The target was the putative colanic acid biosynthesis acetyltransferase WcaF from bacteria, and the binder was a 66-residue minibinder.

Target sequence: MNTQEREHQLPRTTDVRHRFPLRIQVARVIWGIAFVLFYRPFAIRLFRKWRVLILRLFGAKVSWSATIHSNVKIWAPWNLEVGPFSCIGPEVDCYNQGKIVIGANSTISQKVYLCASSHDYTSPSHPLTLNPISIGSRVWVAADAFVGPGVMIDDGVVVGARAVVVKSLDSWKVFAGNPCKFVKERKFI

Starting binder sequence: QDFFDFSEEDFEEMQEFFEEQGLSPEDFEEANPEYGSFYAEDGIEAYENGNKEQAFFLMYQAYLQQ

Here is the predicted structure of the unmutated complex.
């Protein structure tokens, strides 16, 4: 029996897509317009539920009790999930080409960068990879932290300011620094 | 109601909580003080919803902006 079965053509650079489907490209343009006109100008607390409504209209799974500030950058609302009573602070970048999921009662402080995509540098074409971020419940991510692609931050974690999180973090612990390292067990109040 | 006026006991409890977590004042400092009022409002809501821990985090952020 000849073992030279017809090889399907190997993936080549022509088979790698460096951009999203047209549907997504159009949706992003429409979202960009809606963000400027109907989201960002509505900054004060009175409009908190209005901002939630706008995000949900664009496919986000955001609890009505969540607070997402008006100047939070969201790449794609349809890739965002935010549980009850969670807060996303000012100037956070939800770079959610891949999905970002945040549980309940969690706080993402100002200027945190959540990066849910990367490029596969081991492949010749360096294709875009979509690496979801999962943040649990009762998590606090302090100011200016970076959360890398594919990271899972389990329940009860505290991430110190300016930490660089490139590995998943186990529940009920405090981590800090660059690189992000275990500091101590978290104490309940 | 004035959630910016923590009792001395509340502030001491909050400081002890953060010190036991290995956090220093530099870990909480906000680079942009204009966001302090948003943190205070979010903290009030968290407190009213019974989330004392989240309220502490948010109120301490607001306190640092004073």
């Amino acid at each position: 029996m000849n073992t030279q079965e017809r090889e399907h053509q190997l993936p080549r650079t022509t088979d790698v897509r460096h951009r999203f489907p047209l549907r997504i490209q159009v949706a992003r343009v429409i979202w960009g317009i809606a963000f400027v006109l109907f989201y960002r100008p509505f900054a004060i607390r009175l409009f908190r539920k209005w901002r939630v409504l706008i995000l949900r209209l664009f496919g986000a799974k955001v609890s009505w009790s969540a607070t997402i500030h008006s100047n939070v950058k969201i790449w794609a609302p349809w890739n965002l999930e935010v549980g009850p009573f969670s807060c996303i602070g000012p100037e956070v970048d939800c770079y959610n080409q891949g999905k970002i999921v945040i549980g309940a009662n969690s706080t993402i402080s100002q200027k945190v960068y959540l990066c849910a995509s990367s490029h596969d540098y081991t492949s010749p074409s360096h294709p875009l990879t979509l690496n979801p971020i999962s943040i649990g419940s009762r998590v606090w991510v302090a100011a200016d932290a970076f959360v890398g692609p594919g990271v899972m931050i389990d329940d009860g974690v505290v991430v110190g300011a300016r930490a660089v999180v490139v590995k998943s973090l186990d529940s009920w612990k405090v981590f800090a620094g660059n690189p992000c390292k275990f500091v101590k067990e978290r104490k309940f109040i | 109601q004035d959630f910016f006026d923590f009792s001395e006991e509340d502030f001491e409890e909050m400081q002890e909580f953060f010190e036991e977590q290995g956090l220093s004042p530099e870990d909480f400092e906000e680079a942009n003080p204009e966001y302090g009022s948003f943190y205070a409002e979010d903290g009030i809501e968290a407190y009213e919803n019974g989330n004392k821990e989240q309220a502490f985090f948010l109120m301490y952020q607001a306190y640092l902006q004073q």

All structures and binding outcomes here were computed predictions, and none was measured in an experiment.

## Trial 1: F57M

Consider F57M, in the binder's third helix. Relative to the starting design, our first baseline, predicted affinity was lowered. An aromatic ring gave way to a flexible side chain, but neither design could be placed reliably on the target, so contacts offered no explanation. The substitution was dropped.

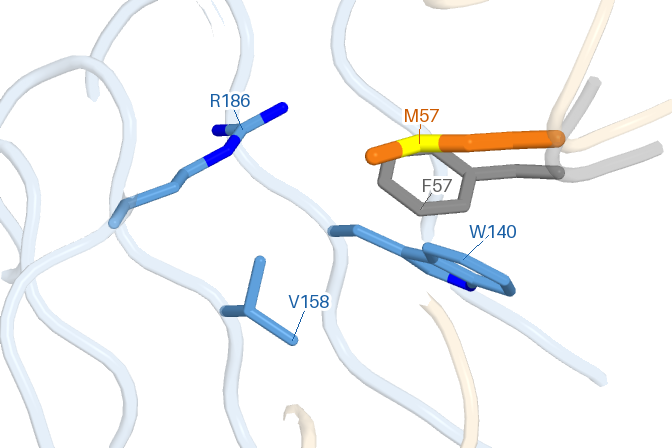
F57M near the target's W140, V158 and R186, with the old side chain gray, the new one orange and target residues blue. Throughout, dashed lines are the polar contacts of just the one model drawn; a bond that most other predictions lack is treated as absent in the text.

## Trial 2: F38S + F56Y

Upon F38S + F56Y, the complex was predicted to form less readily, and the baseline stayed. The binder's second helix lost a large nonpolar ring, while its third gained a hydroxyl. With the binding geometry still uncertain, the cause could not be traced.

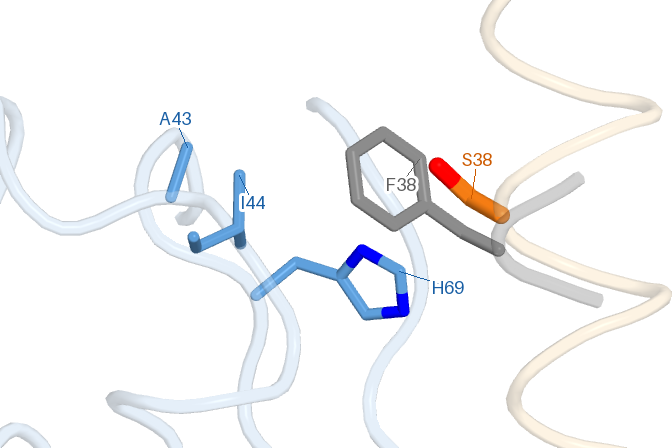
F38S with the target's A43, I44 and H69.

## Trial 3: L23V

The binder bearing L23V performed about like the baseline in the prediction. Shortening this nonpolar loop residue left the binder's placement unresolved, and L23 was retained.

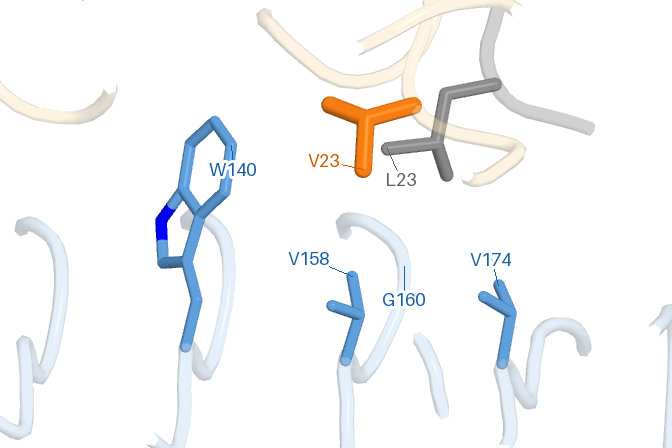
L23V with the target's W140, V158, G160 and V174.

## Trial 4: D27F + D42Q

When D27F + D42Q was introduced, the predicted verdict for binding was improvement, and the binder settled into a defined position. Its loop residue F27 lay against the target's G160 and A176 and made a backbone-to-backbone hydrogen bond with A161. Its Q42, in the second helix, rested against the target's T67 and C87 and hydrogen-bonded to T67.

Both changes plausibly suited their sites. Glycine and alanine leave room for a ring and offer no partner for a charge, while glutamine reaches farther than aspartate and can donate hydrogen bonds. The credit could not be divided, and the pair entered the baseline.

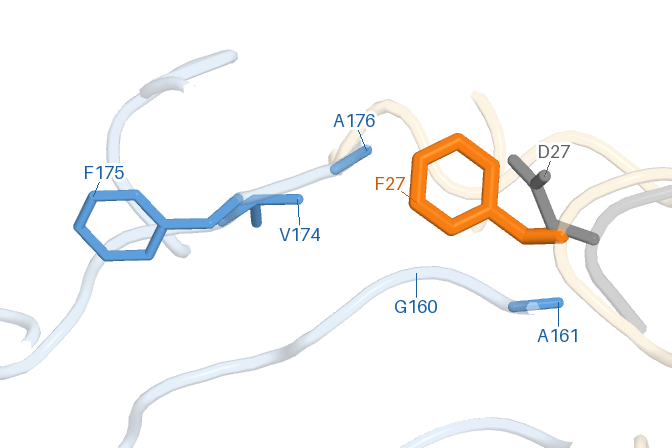
D27F with the target's G160, A161, V174, F175 and A176.

## Trial 5: N51D

As for N51D, in the loop before the third helix, the binder was predicted to hold the target about as tightly as the baseline did. Aspartate preserved the hydrogen bond to the target's N105 and added a salt bridge with R138. However, the binder's Q54 lost its hydrogen bonds to the target's N105 and F85 backbone, which may have cancelled the gain. N51 stayed.

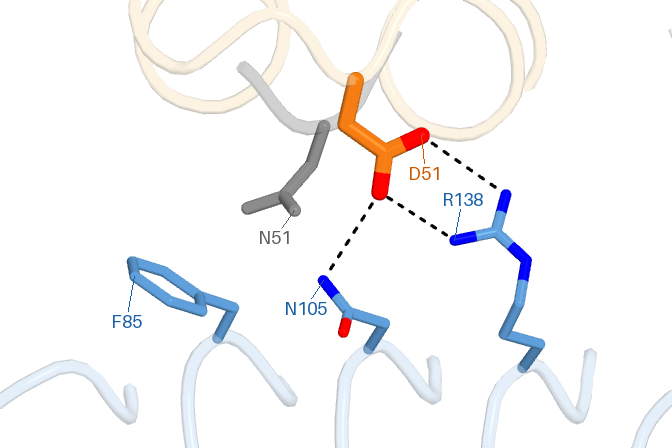
N51D with the target's F85, N105 and R138.

## Trial 6: F4K + E41D + E53D

Consider F4K + E41D + E53D. Predicted affinity was raised, and all three were carried forward. Binder position 4, near the N-terminus, had no lasting contact with the target in either form. In the second helix, D41 sat against the target's R45, which E41 had only grazed. In the third, D53 kept the salt bridges to the target's R138 and R186 and the contact with I189, but left W140.

Shorter acids may have fitted these basic surroundings better, although no substitution was isolated.

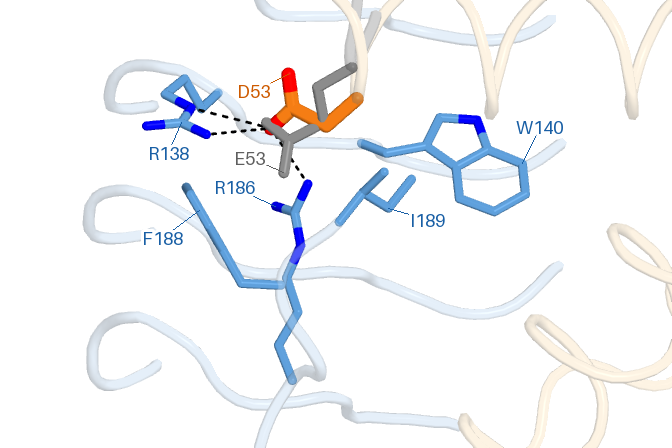
E53D with the target's R138, W140, R186, F188 and I189.

## Trial 7: E20D + L23I + K52F

Upon E20D + L23I + K52F, the modelled complex formed about as readily as before, so the baseline stood. Binder residue 20, in the first helix, kept its hydrogen bond to the target's K184, unsurprisingly for a bond made through its backbone. I23 still touched the target's V158 but exchanged W140 for V174, one nonpolar neighbor for another. In the third helix, F52 lost the faint contact K52 had made with the target's I189.

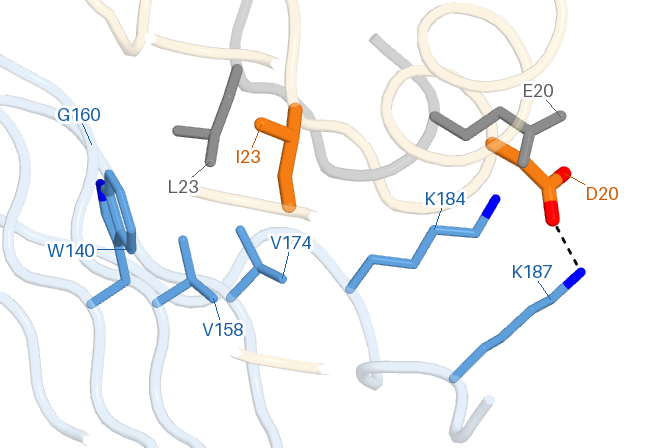
L23I and E20D with the target's W140, V158, G160, V174, K184 and K187.

## Trial 8: E29D + Y35F + L58D

The binder bearing E29D + Y35F + L58D fell far below the baseline in predicted binding, lost its defined placement and was discarded. In the baseline, loop residue E29 had formed a salt bridge with the target's R162, close to the like-charged D144. The binder's Y35, in the second helix, had lain against the target's P90 and Q110 and hydrogen-bonded to E91, while L58, in the third, had touched T107.

Phenylalanine lacks tyrosine's hydrogen-bonding hydroxyl, and aspartate at 58 put a charge where a nonpolar side chain had packed. Either could have been costly, as could the shorter acid at 29.

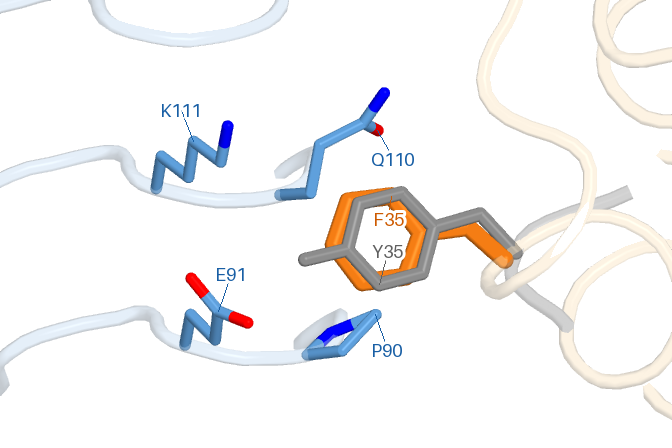
Y35F with the target's P90, E91, Q110 and K111.

## Trial 9: D41E + Q54R

When D41E + Q54R was introduced, the predicted verdict was impairment, and neither was kept. The binder's E41 again only brushed the target's R45. In the third helix, Q54 had hydrogen-bonded to the target's N105, T107 and F85 backbone. R54 bonded to T107 and the backbones of F85, N105 and S106.

That looked adequate locally, but the binder's D53 lost its salt bridge to the target's R186, and its F18 and F56 slipped off W140 and I189, respectively. The longer arginine may have shifted the interface.

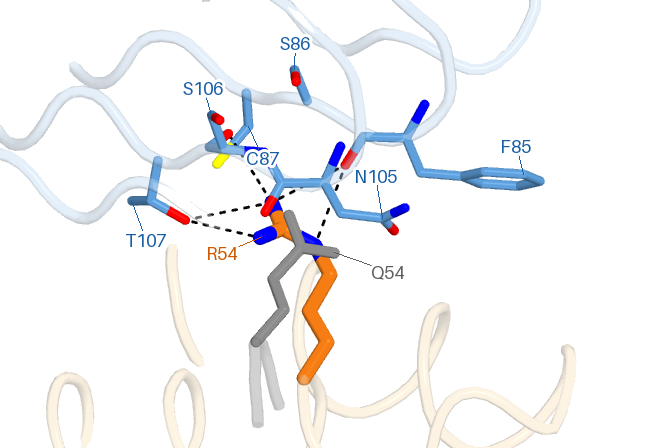
Q54R with the target's F85, S86, C87, N105, S106 and T107.

## Trial 10: D5G + F17Y

As for D5G + F17Y, predicted binding was tighter, and this became the baseline. Binder position 5 stayed clear of the target. In the first helix, F17 had touched the target's I189, whereas Y17 also reached W140 and K187 and hydrogen-bonded to the K187 backbone. That wider reach was a possible explanation, but an indirect effect of D5G could not be excluded.

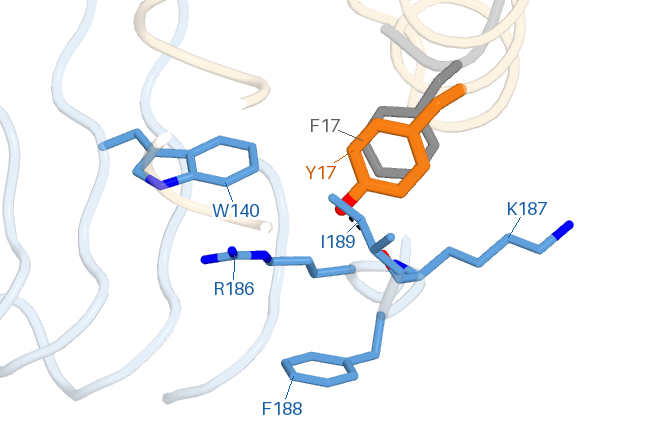
F17Y with the target's W140, R186, K187, F188 and I189.

## Trial 11: F27G + E45W + Q54L

Consider F27G + E45W + Q54L. Predicted affinity was sharply lowered, no reliable binding geometry remained, and the set was rejected. Glycine removed the binder's ring from the target's A176 and probably loosened the loop that bonded to A161. Tryptophan in the second helix could not reproduce the salt bridge between the binder's E45 and the target's R45. Leucine could not make Q54's side-chain hydrogen bonds. Any of these losses might have dominated.

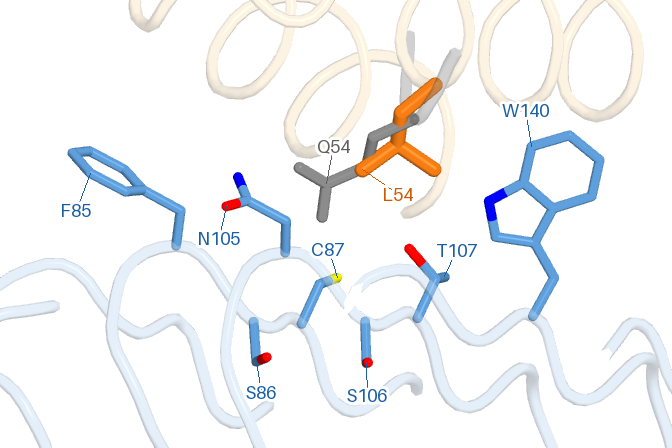
Q54L, laid onto the earlier design's pose, with the target's F85, S86, C87, N105, S106, T107 and W140.

## Trial 12: F28L + Q54P

Upon F28L + Q54P, the complex was predicted to form far less readily, with no dependable placement, and the baseline stayed. The binder's loop residue F28 had only skimmed the target's A161, whereas Q54 had bonded to F85, N105 and T107. Proline was the likelier culprit, since it removes the side-chain amide and tends to disrupt helices, though it was not tested alone.

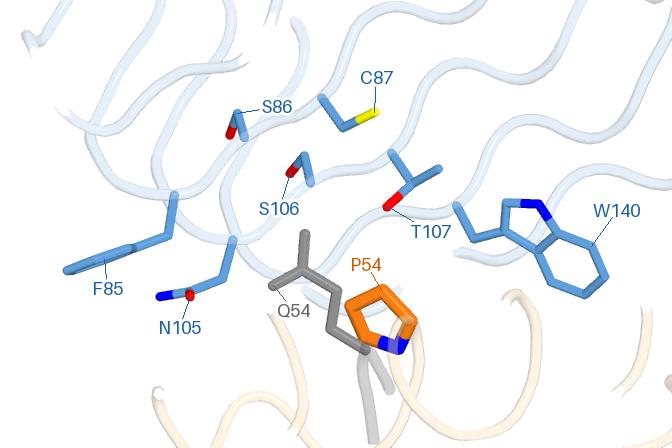
Q54P with the target's F85, S86, C87, N105, S106, T107 and W140.

## Trial 13: F57M

The binder bearing F57M underperformed the baseline in the prediction, and this time contacts could be compared. F57 had lain against the target's T107 and W140, but methionine kept only W140. The binder's Y17 and Q21 also lost contacts with the target's K187. A broad, rigid ring apparently seated the binder better, and F57 was retained.

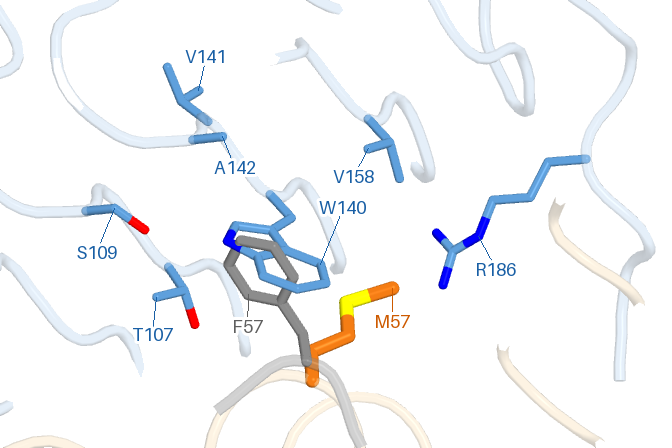
F57M with the target's T107, S109, W140, V141, A142, V158 and R186.

## Trial 14: F18M + F27N + Q54Y

When F18M + F27N + Q54Y was introduced, the predicted verdict was severe impairment. The binder could no longer be positioned with confidence, and the set was dropped. Its first helix lost a ring that had touched the target's W140, and a small polar group replaced the ring beside A176. Bulky tyrosine was probably ill suited to Q54's hydrogen bonds around the target's N105, but the three effects were inseparable.

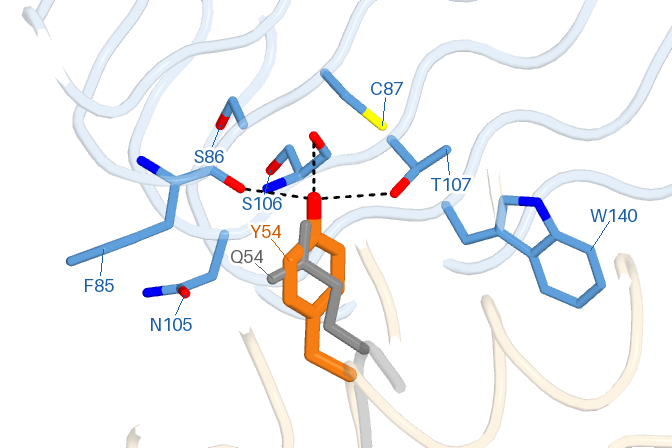
Q54Y with the target's F85, S86, C87, N105, S106, T107 and W140.

## Trial 15: Y17D + F57Y

As for Y17D + F57Y, predicted binding was looser, and the baseline stood. The binder's D17 gave up all of tyrosine's contacts with the target's W140, K187 and I189, and Q21 lost its hydrogen bond to the K187 backbone. The binder's Y57 kept the target's T107 and W140 and added a hydrogen bond to S109. This pointed toward the missing ring at 17, without clearing Y57.

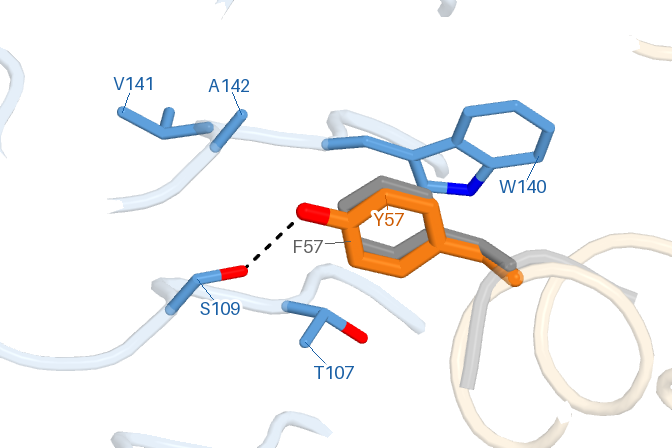
F57Y with the target's T107, S109, W140, V141 and A142.

## Trial 16: E29G

Consider E29G. Predicted affinity was raised, and the substitution was adopted. The binder's E29 had touched the target's A143 and formed a salt bridge with R162, but also sat near the negative D144. Glycine only grazed the target's A143 and A161, while the binder's F38 gained contact with I88. Relief from charge repulsion, or extra loop freedom, may have outweighed the lost salt bridge.

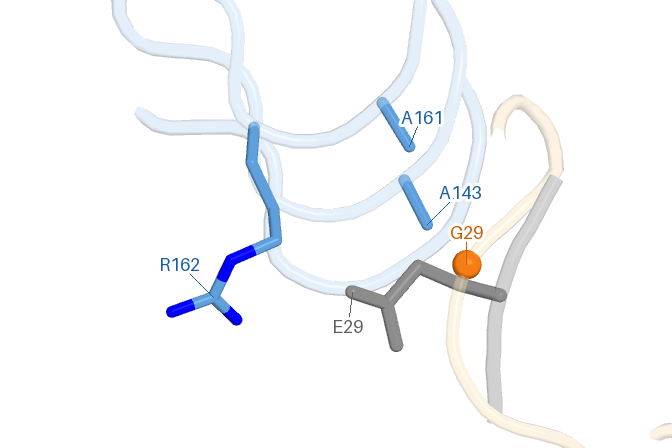
E29G with the target's A143, A161 and R162.

## Trial 17: Y17F + N51D + Q61S

Upon Y17F + N51D + Q61S, the complex was predicted to form more readily, and all three joined the baseline. The binder's F17 kept the target's K187 and I189 but lost W140 and the backbone hydrogen bond, so the hydroxyl was dispensable here. D51 still bonded to the target's N105 and gained a salt bridge with R138, which the binder's D53 relinquished. In the third helix, S61 touched the target's W140, whereas Q61 had bonded to S109.

The binder's F27, Y39 and D53 also gained contacts with the target's V183, S109 and F188, respectively. Since N51D alone had made little difference earlier, the benefit may have come from its partners or the changed background.

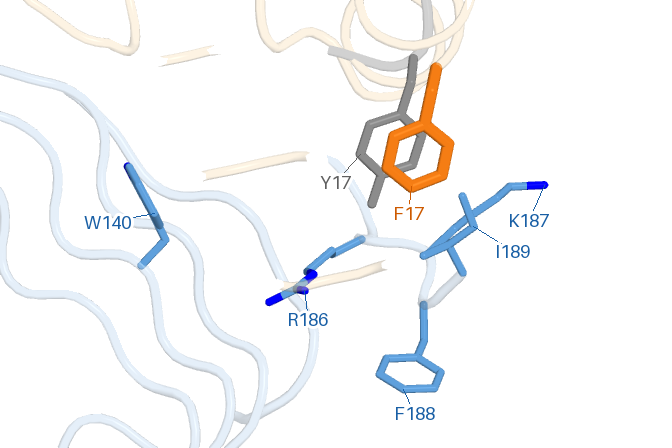
Y17F with the target's W140, R186, K187, F188 and I189.

## Trial 18: E12Q + F57M

The binder bearing E12Q + F57M underperformed the baseline in predicted binding and was set aside. Position 12, in the first helix, did not engage the target in either form. F57 had reached the target's W140, V158 and R186, but methionine again kept only W140. The binder's D53 regained its salt bridge to the target's R138, yet the lost ring probably mattered more, consistent with both trials of F57M alone.

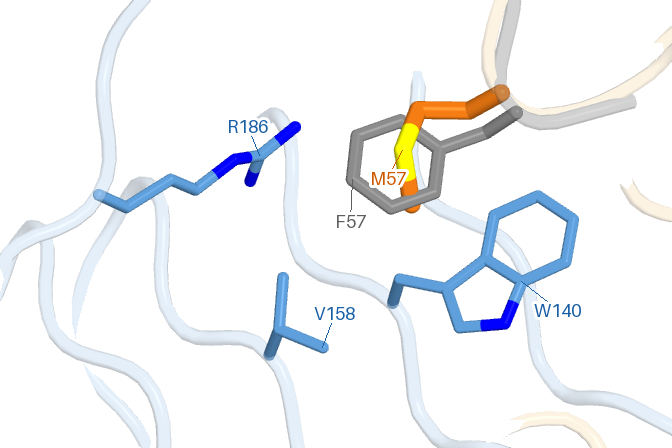
F57M with the target's W140, V158 and R186.

## What the predictions favored

The best design came from trial 17 and was predicted to bind far better than the start, with a confidently modelled interface. It carried F4K + D5G + D27F + E29G + E41D + D42Q + N51D + E53D + Q61S.

Final binder sequence: QDFKGFSEEDFEEMQEFFEEQGLSPEFFGEANPEYGSFYADQGIEAYENGDKDQAFFLMYSAYLQQ

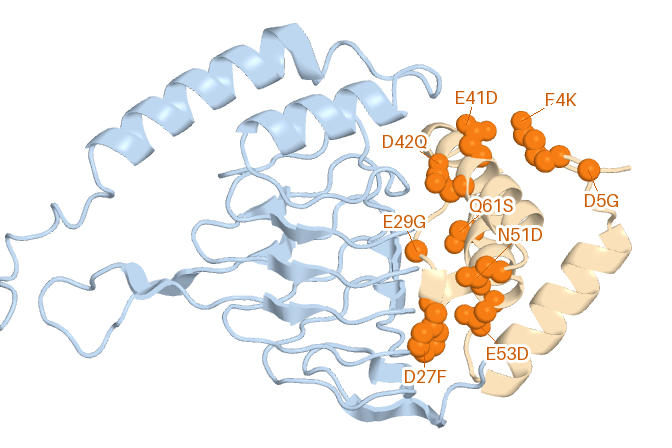
The final complex, with the target pale blue, the binder pale orange and side chains that differ from the start as orange spheres.

The predictions favored aromatic rings at several binder positions. The clearest case was F57, against the target's W140, V158 and R186. Less directly supported were F27 over the target's G160, A176 and V183, and phenylalanine or tyrosine at 17 beside K187 and I189. The binder's F38 also covered the target's T67, H69 and C87 through P90, while its Y35 and Y39 combined packing with hydrogen bonds to E91 and Q110, respectively.

At polar sites, the favored designs placed binder glutamines at 42, by the target's T67, and at 54, by N105 and the F85 backbone. Short acids at binder positions 41, 51 and 53 faced the target's R45, R138 and R186. Glycine was preferred to glutamate at binder position 29, near the target's D144.

The predictions argued against methionine at binder position 57. Designs that replaced Q54, removed the ring at 17, 27 or 38, or combined Y35F with E29D and L58D also fared worse, though always with several changes at once. Extra hydrogen bonds and salt bridges did not reliably improve predicted binding when contacts elsewhere were lost.